The target is a DUF1922 domain-containing protein from Archaea.

Target sequence: MTEKERFWIIKCPRCHTHQIADSRNKSKTCSQCSRRFEILDLPILASAKDAREARAIVAELKMPRTTLSEPKVI

Starting nanobody, numbered sequentially along the chain: QVQLQESGGGLVQAGGSLRLSCTVSGRTFSYHIMGWFRQAAGKGREFVAAMSGLGDTTYHTDSVKGRFTISKDSAKNTMYLQMNSLKPEDTAVYYCAHDVVLRARTGEFTATNWGQGTQVTVSS

Here is the predicted structure of the unmutated complex.
Amino acid sequence: MTEKERFWIIKCPRCHTHQIADSRNKSKTCSQCSRRFEILDLPILASAKDAREARAIVAELKMPRTTLSEPKVI
Amino acid sequence: QVQLQESGGGLVQAGGSLRLSCTVSGRTFSYHIMGWFRQAAGKGREFVAAMSGLGDTTYHTDSVKGRFTISKDSAKNTMYLQMNSLKPEDTAVYYCAHDVVLRARTGEFTATNWGQGTQVTVSS
């Protein structure tokens, strides 16, 4: 039996903003650029069982990337 | 850049067990879907198991369900595949993958970033 988590993390196909989609819906309107798109046509990048987890995933994906290791001087 | 290093493959008798490991390094988000794929000689690469980014939900292909268990240790940035009750048909090169995506229309998992693979050979 294949389990399906309630929430999917996707990118808007126009502006590439990470967004949370309800896995039971067919479409979503991008909150950033207003493009309406079909969820089933997009790659699902991550999934979560509840909205709290989905929000945590998106928040992490939006954080500026930082590294604790310093690069070697070129 | 994400780097993947697989280990744990080998030769085992039917009915035996192996545990595969995949160490992920580089700039990674712990929330990506990660998984295992395998490729038997003369066949295409097929999905084996995946886990959600937070690790609470796992997916297994029907032929391994109940025998294989995917897990991870986030502190070590390592994913595992525990393979029990191995059968000769499980013989394949096993690949770990990061940035696994689910194709919702078909229910398929796909990936573009793989490790080098580790050979698992199950003899009768």
């Amino acid at each position: 039996m294949t389990e399906k988590e309630r929430f999917w993390i996707i990118k808007c196909p126009r502006c590439h903003t990470h967004q949370i989609a309800d896995s039971r819906n067919k479409s979503k309107t991008c909150s950033q650029c207003s493009r309406r798109f079909e969820i089933l046509d997009l790659p699902i990048l991550a999934s979560a069982k509840d909205a709290r987890e989905a929000r945590a995933i998106v928040a992490e994906l939006k954080m500026p990337r930082t590294t604790l290791s310093e690069p070697k001087v070129i | 850049q994400v780097q993947l290093q697989e280990s744990g493959g080998g030769l085992v008798q039917a009915g035996g067990s192996l545990r595969l490991s995949c160490t992920v390094s580089g700039r990674t988000f712990s929330y990506h879907i990660m998984g295992w794929f395998r490729q038997a000689a003369g066949k295409g690469r097929e999905f084996v198991a995946a886990m959600s980014g937070l690790g609470d939900t796992t997916y297994h292909t029907d032929s391994v369900k109940g025998r294989f268990t995917i897990s991870k240790d986030s502190a070590k940035n390592t994913m595992y595949l525990q393979m029990n009750s191995l059968k000769p048909e499980d013989t394949a090169v096993y690949y770990c993958a990061h940035d696994v995506v689910l194709r919702a229309r078909t229910g398929e998992f796909t990936a573009t970033n793989w490790g080098q693979g580790t050979q698992v050979t199950v003899s009768s």

All structures and binding effects here are computed, not measured, and may be mistaken.

## Mutant 1: R103N

R103N, in the nanobody's CDR3, leaves predicted affinity about unchanged. The arginine lies against the target's P43, while the shorter asparagine finds no lasting partner, and neighboring L102 loses its contact with the target's W8. The P43 contact seems to contribute little. The starting sequence remains the working design.

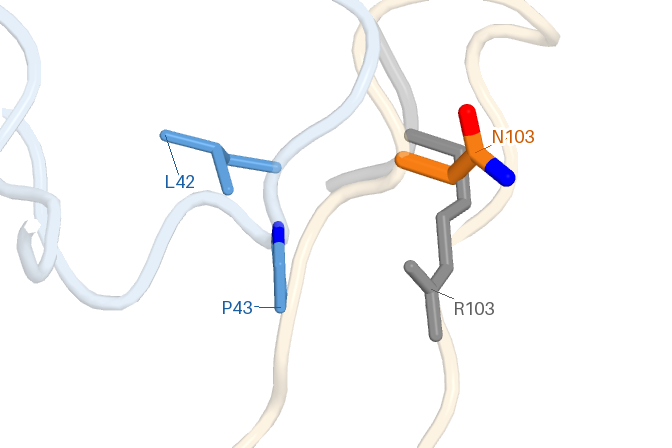
R103N beside the target's L42 and P43, with the old side chain in gray, the new one in orange and target residues in blue. Each close-up shows one of several predicted models, with close polar atoms joined by dashes; the description keeps to bonds found in a majority of the models.

## Mutant 2: L102P

With L102P in CDR3, the nanobody is a poorer predicted binder. Leucine rests against the target's W8 and I44, and its backbone hydrogen-bonds to that of I44. The mutant cannot be placed reliably on the target, so its contacts are unknown. Proline lacks a backbone NH and restricts the chain, either of which could upset that pairing. L102 stays.

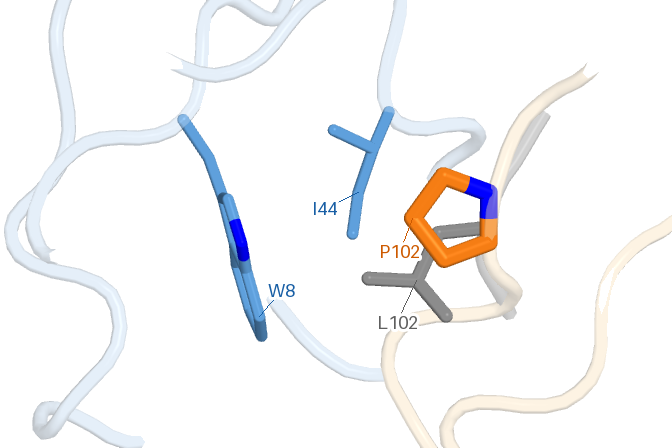
L102P with the target's W8 and I44.

## Mutant 3: L102Y

L102Y is predicted to stabilize the complex. Tyrosine keeps leucine's contacts with the target's W8 and I44, including the backbone hydrogen bond, and R27 in CDR1 newly reaches the target's L68. A broad aromatic ring may cover this hydrophobic patch more fully than leucine does. This mutant becomes the working design.

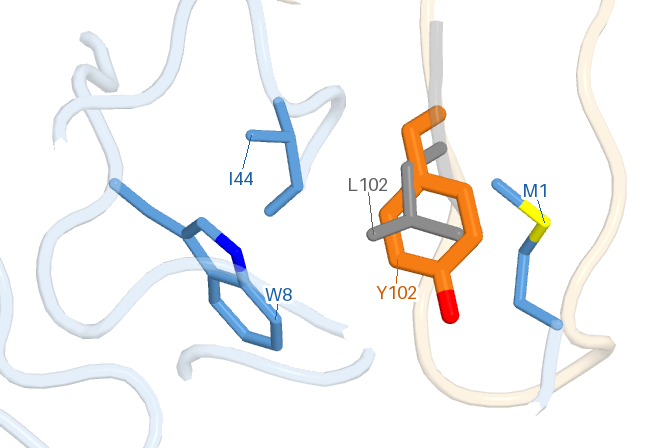
L102Y with the target's M1, W8 and I44.

## Mutant 4: A104P

Predicted affinity increases with A104P, also in CDR3. In the working design, alanine touches the target's W8 and L40, and proline extends this to I44. The nanobody settles a little differently, with R27 leaving the target's L68 and R103 leaving P43. Proline probably adds nonpolar surface while stiffening the loop in a suitable shape. A104P is carried forward.

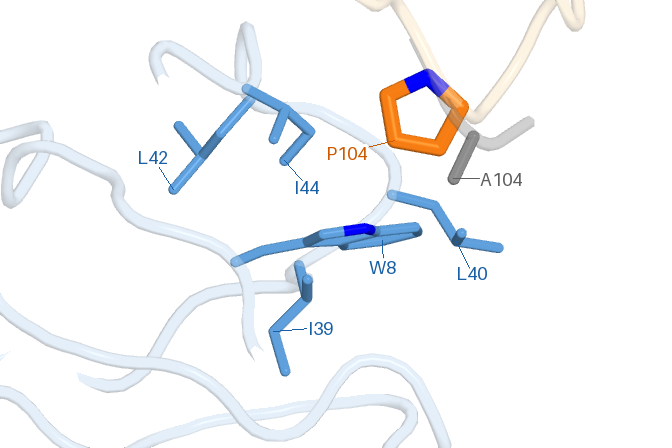
A104P among the target's W8, I39, L40, L42 and I44.

## Mutant 5: Y59D

The CDR2 mutation Y59D makes no clear difference to predicted binding. Tyrosine only grazes the target's E3, K4, E5 and S47, whereas aspartate contacts M1 and hydrogen-bonds to its backbone. A bond to a chain end, which is often mobile and exposed to water, may be worth little. Y59 is retained.

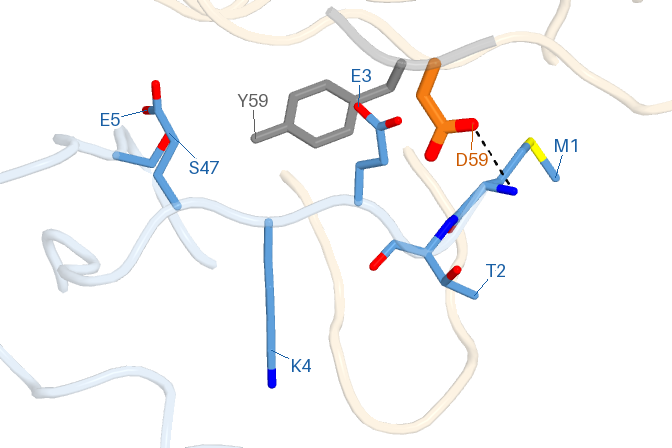
Y59D near the target's M1 to E5 and S47.

## Mutant 6: S52T

The S52T mutant, altered in CDR2, is predicted to bind more tightly. Serine sits loosely by the target's E5 and S47, but threonine forms a hydrogen bond with E5. In CDR3, V101 also gains a contact with the target's L45. Both side chains carry a hydroxyl, so threonine's extra methyl may help by holding it toward the carboxylate. The working design takes on S52T.

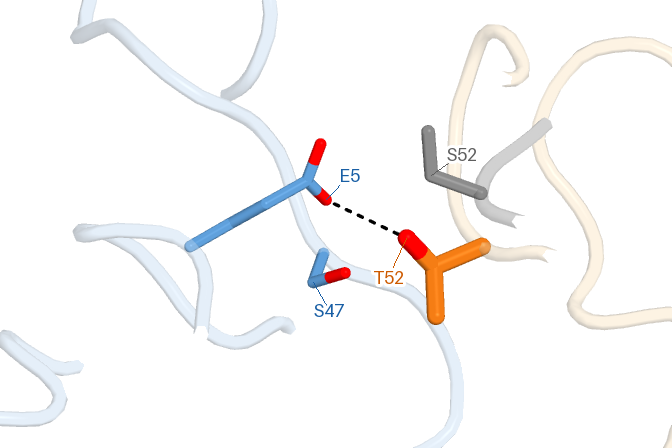
S52T with the target's E5 and S47.

## Mutant 7: T52S and Y102L

Together, the reversions T52S and Y102L score far below the working design in predicted binding. Serine gives up the hydrogen bond to the target's E5. Leucine keeps the target's M1 and the backbone bond to I44 but loses the packing against W8 and I44, and R103's return to P43 does not compensate. This agrees with the separate gains from threonine and tyrosine, and both stay.

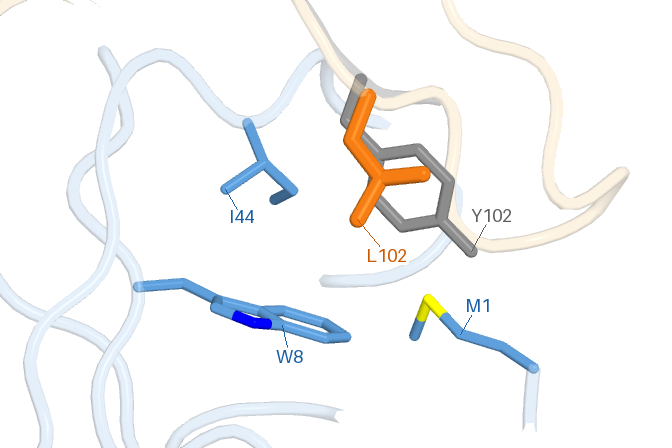
Y102L, one of the two mutations, with the target's M1, W8 and I44.

## Mutant 8: G53E and F109Y

Combining G53E in CDR2 with F109Y in CDR3 is predicted to destabilize the complex severely. Nanobody position 53 has no stable target contact as either residue, and tyrosine loses phenylalanine's contact with the target's M1. The nanobody repositions, with Y59 gaining a hydrogen bond to the target's S47 and V101 leaving L45. Replacing glycine could strain CDR2, but the two effects cannot be separated. Neither mutation is kept.

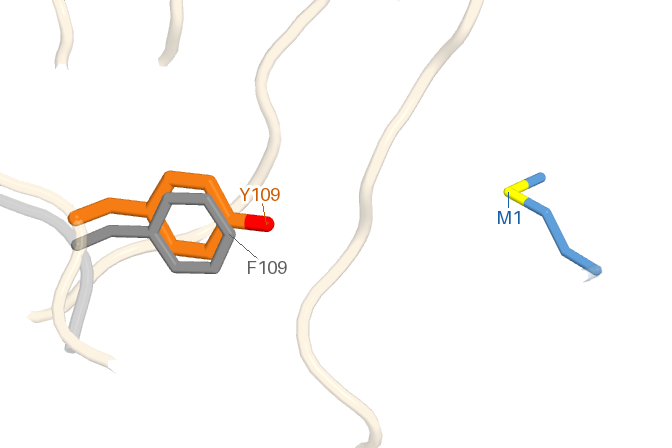
F109Y, one of the two mutations, beside the target's M1.

## Mutant 9: Y31I and D99P

Y31I in CDR1 and D99P in CDR3 give a better predicted binder. Isoleucine meets the same helical target residues as tyrosine: I57, E60 and L61. Aspartate has no consistent partner, while proline lies against the target's L45. The nanobody's H32 also reaches L45 and I33 forms a backbone hydrogen bond with it, though Y102 loses the target's M1.

A closer fit around L45 plausibly explains the gain, but neither mutation can be credited alone. Both enter the working design.

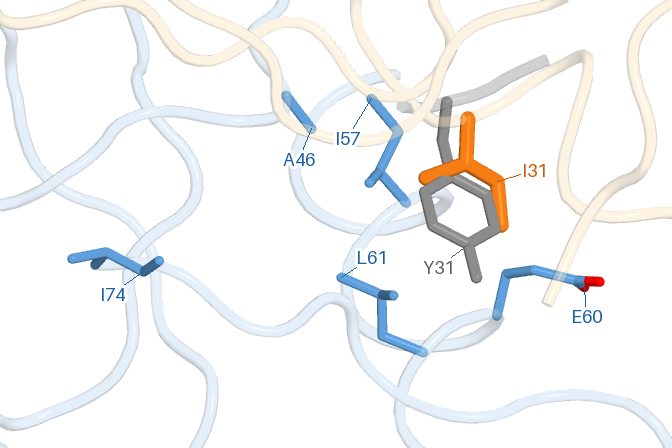
Y31I, one of the two mutations, with the target's A46, I57, E60, L61 and I74.

## Mutant 10: H32K and L54N

Predicted affinity holds roughly steady with H32K in CDR1 and L54N in CDR2. Position 32 trades the target's L45 for L61, and position 54 replaces packing against the target's E53 with a hydrogen bond. Nanobody T28 gains a backbone hydrogen bond with the target's R65. Meanwhile T52 loses its bond to the target's E5, Y59 its bond to the E3 backbone, and P99 its contact with L45. Gains and losses appear to cancel, and the working design stands.

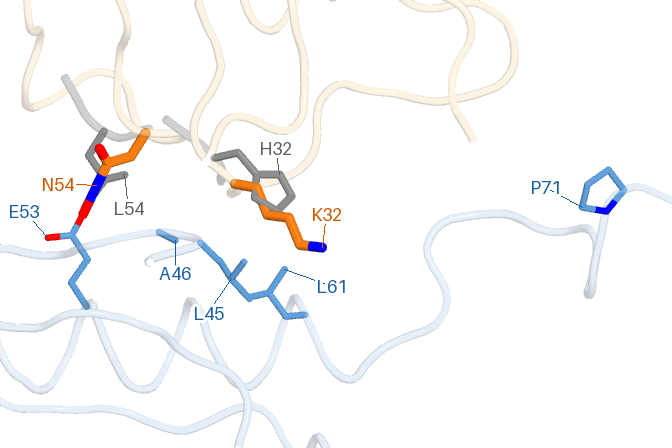
H32K and L54N with the target's L45, A46, E53, L61 and P71.

## Mutant 11: I33L

I33L, in CDR1, is predicted to bind much more weakly. Isoleucine both leans on the target's L45 and pairs with its backbone, whereas leucine only skims I44 through S47. The T52 and Y59 hydrogen bonds disappear too, along with P99's contact with L45. The two side chains are isomers, so shape seems to matter more than hydrophobicity alone. I33 stays.

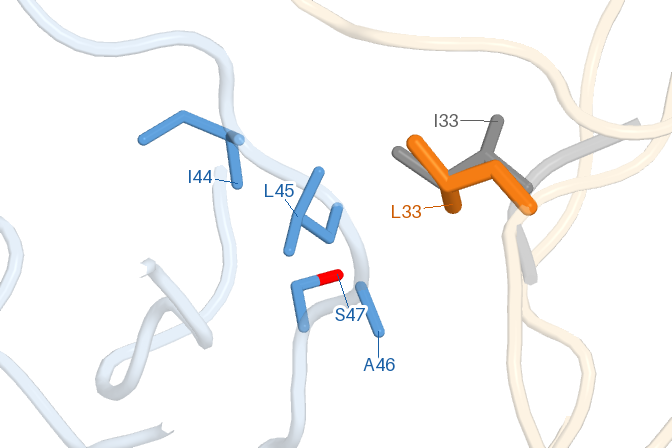
I33L along the target's I44, L45, A46 and S47.

## Mutant 12: T57N

Predicted affinity decreases with T57N in CDR2. Like threonine, asparagine touches the target's E5 and hydrogen-bonds to it. However, the nanobody sits differently, and loses the links from T52 to E5, from Y59 to the E3 backbone and from P99 to L45. The longer side chain may keep its own bond at its neighbors' expense. It is not adopted.

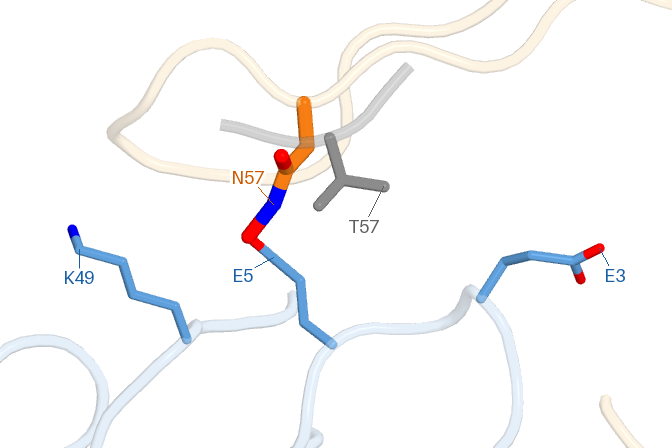
T57N with the target's E3, E5 and K49.

## Mutant 13: Y102D and P104T

The CDR3 pair Y102D and P104T makes a far poorer predicted binder. Tyrosine and proline together cover the target's W8, L40 and I44, and without them no dependable binding arrangement emerges. A charge and a hydroxyl would be costly to bury on this nonpolar surface, and the loop also loses proline's rigidity. How the cost divides between them is unknown. Both are discarded.

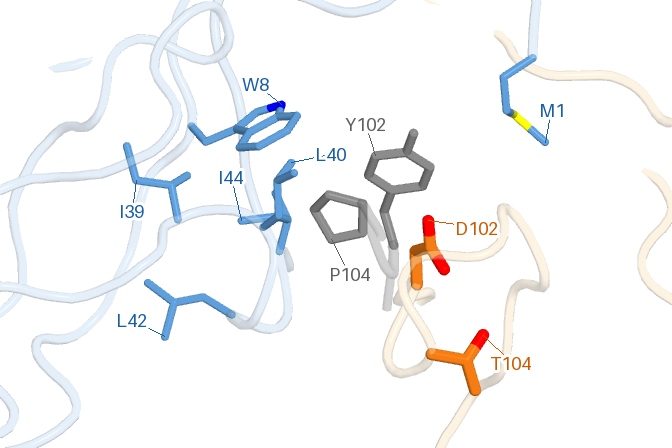
Y102D and P104T, laid onto the working design's pose, with the target's M1, W8, I39, L40, L42 and I44.

## Mutant 14: R27S and F109V

R27S in CDR1 plus F109V in CDR3 sharply lowers predicted affinity. Serine removes a positive charge from beside the target's R65, and valine meets the target's M1 more closely than phenylalanine does. The nanobody moves, bringing Y102 to M1, R103 to P43 and R105 into a salt bridge with E38. But H32 and I33 lose the target's L45, backbone bond included, which probably outweighs those gains. Either mutation could be responsible, and neither is kept.

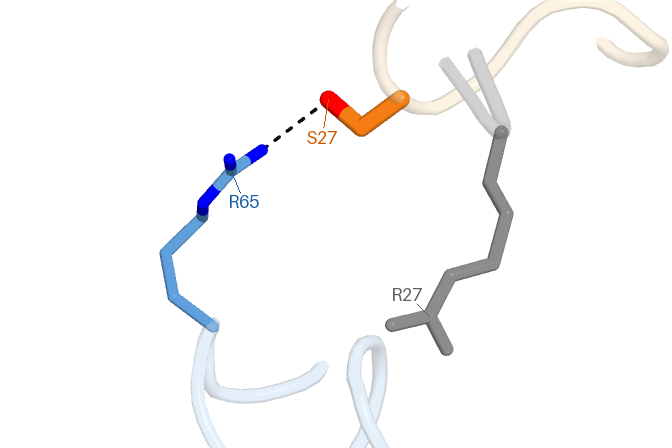
R27S, one of the two mutations, beside the target's R65.

## Mutant 15: I31R

I31R, in CDR1, scores about level with the working design in predicted binding. Arginine keeps the target's I57 and E60, adds a salt bridge to E60 and lets go of L61. Nanobody H32 picks up L61 and Y102 picks up M1, while P99 and V101 lose L45. The salt bridge may merely offset the lost packing. I31 remains.

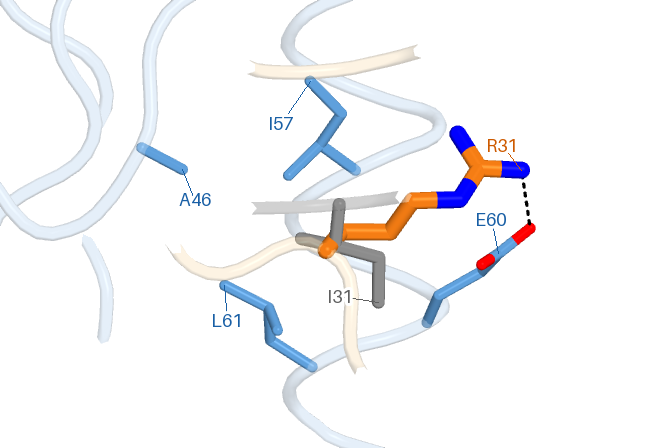
I31R with the target's A46, I57, E60 and L61.

## Mutant 16: Y59K

Y59K in CDR2 is predicted to destabilize the complex. Lysine preserves tyrosine's hydrogen bond to the backbone of the target's E3, and distant salt bridges appear, from R27 to the target's E60 and from R105 to E38. Yet H32 and P99 leave the target's L45, and I33 loses its backbone bond there. Those losses may explain the drop, though the local contacts do not show why lysine causes them. Tyrosine stays.

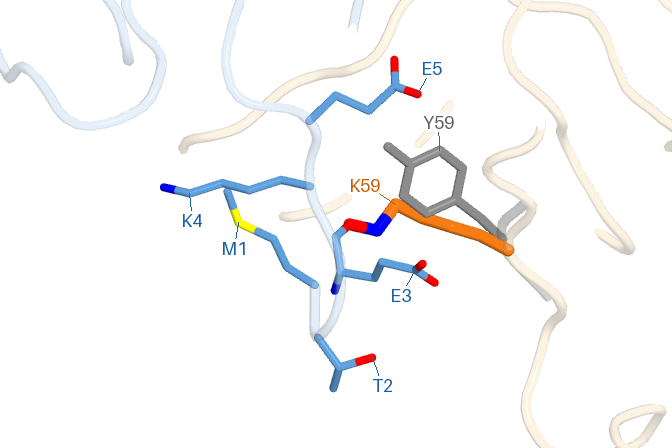
Y59K near the target's M1 to E5.

## Mutant 17: I33V

Shortening CDR1's isoleucine with I33V gives a much weaker predicted binder. Valine only brushes the target's L45 and A46, and the backbone bond to L45 is gone. H32 and P99 also leave L45 and T52 loses its bond to the target's E5, although R105 gains a salt bridge with E38. With leucine also disfavored, the site seems to need both isoleucine's length and its branching. I33 is retained.

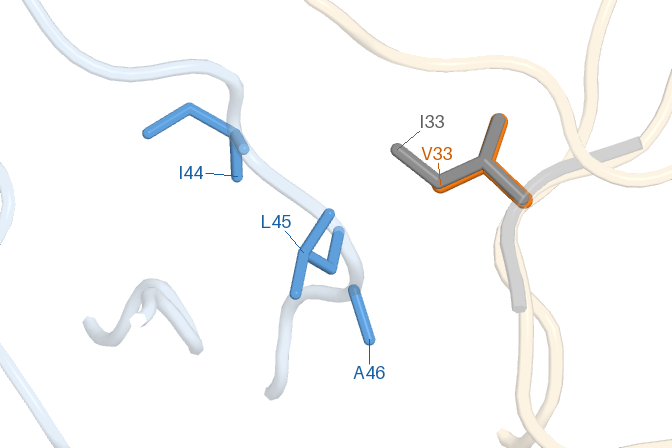
I33V with the target's I44, L45 and A46.

## Mutant 18: R105I

Predicted affinity falls steeply with R105I in CDR3. Arginine lies along the target's L40, shares a backbone hydrogen bond with it and forms a salt bridge with D41. Isoleucine makes only glancing contact with either. Y102 gains the target's M1, but H32 and P99 lose L45, as does the I33 backbone. Arginine's long stem and charged tip appear to suit this pairing of a nonpolar and an acidic residue. R105 stays.

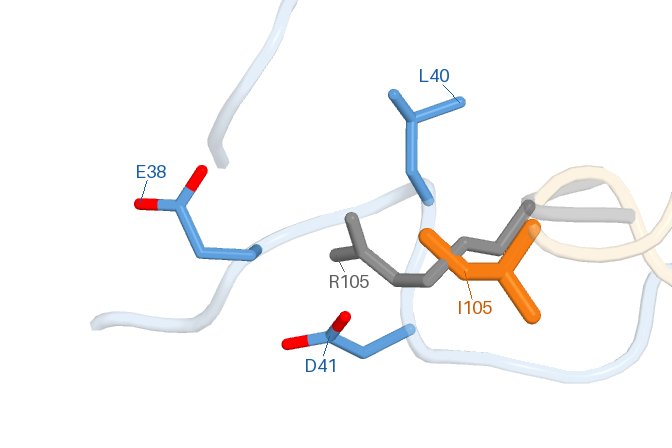
R105I with the target's E38, L40 and D41.

## The resulting design

The best design is mutant 9, which carries Y31I, S52T, D99P, L102Y and A104P. It is predicted to bind far more tightly than the starting nanobody, and its interface is modelled with confidence.

Final sequence: QVQLQESGGGLVQAGGSLRLSCTVSGRTFSIHIMGWFRQAAGKGREFVAAMTGLGDTTYHTDSVKGRFTISKDSAKNTMYLQMNSLKPEDTAVYYCAHPVVYRPRTGEFTATNWGQGTQVTVSS

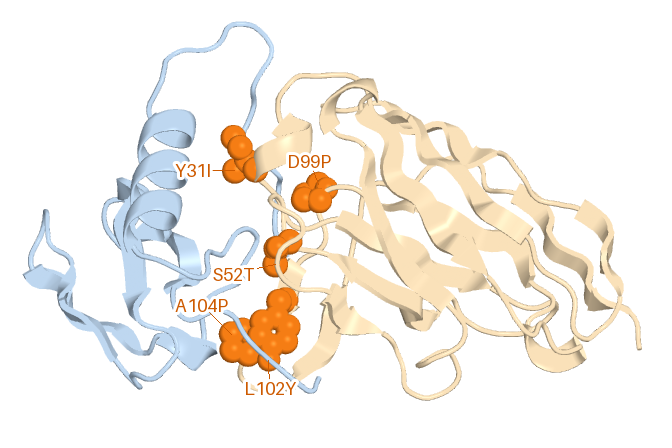
The whole final complex, with the target in pale blue, the nanobody in pale orange and side chains that differ from the start as orange spheres.

## What this target wants

The predictions favor a binder that pairs with the target's backbone at L40, I44 and L45 and surrounds those bonds with well-fitted side chains. In CDR3, that means tyrosine at 102 and proline at 104 over the target's W8, L40 and I44, with arginine at 105 reaching D41. The target's L45 is best served by isoleucine at nanobody position 33, supported by H32, P99 and V101. In CDR2, threonines at 52 and 57 supply compact hydrogen-bonding partners for the target's E5.

There is more latitude at the nanobody's 31, where isoleucine and arginine fare alike, and at 103, which accepts asparagine. Position 59 tolerates aspartate in an earlier design, while lysine is disfavored in the final one.

The predictions argue against proline at 102, polar replacements of 102 and 104 together, loss of arginine at 105, and even conservative changes at 33 or 57. The pairs G53E with F109Y and R27S with F109V are also best avoided. New salt bridges at the margins bring no predicted gain in these mutants, each time coinciding with a looser hold on the target's L45.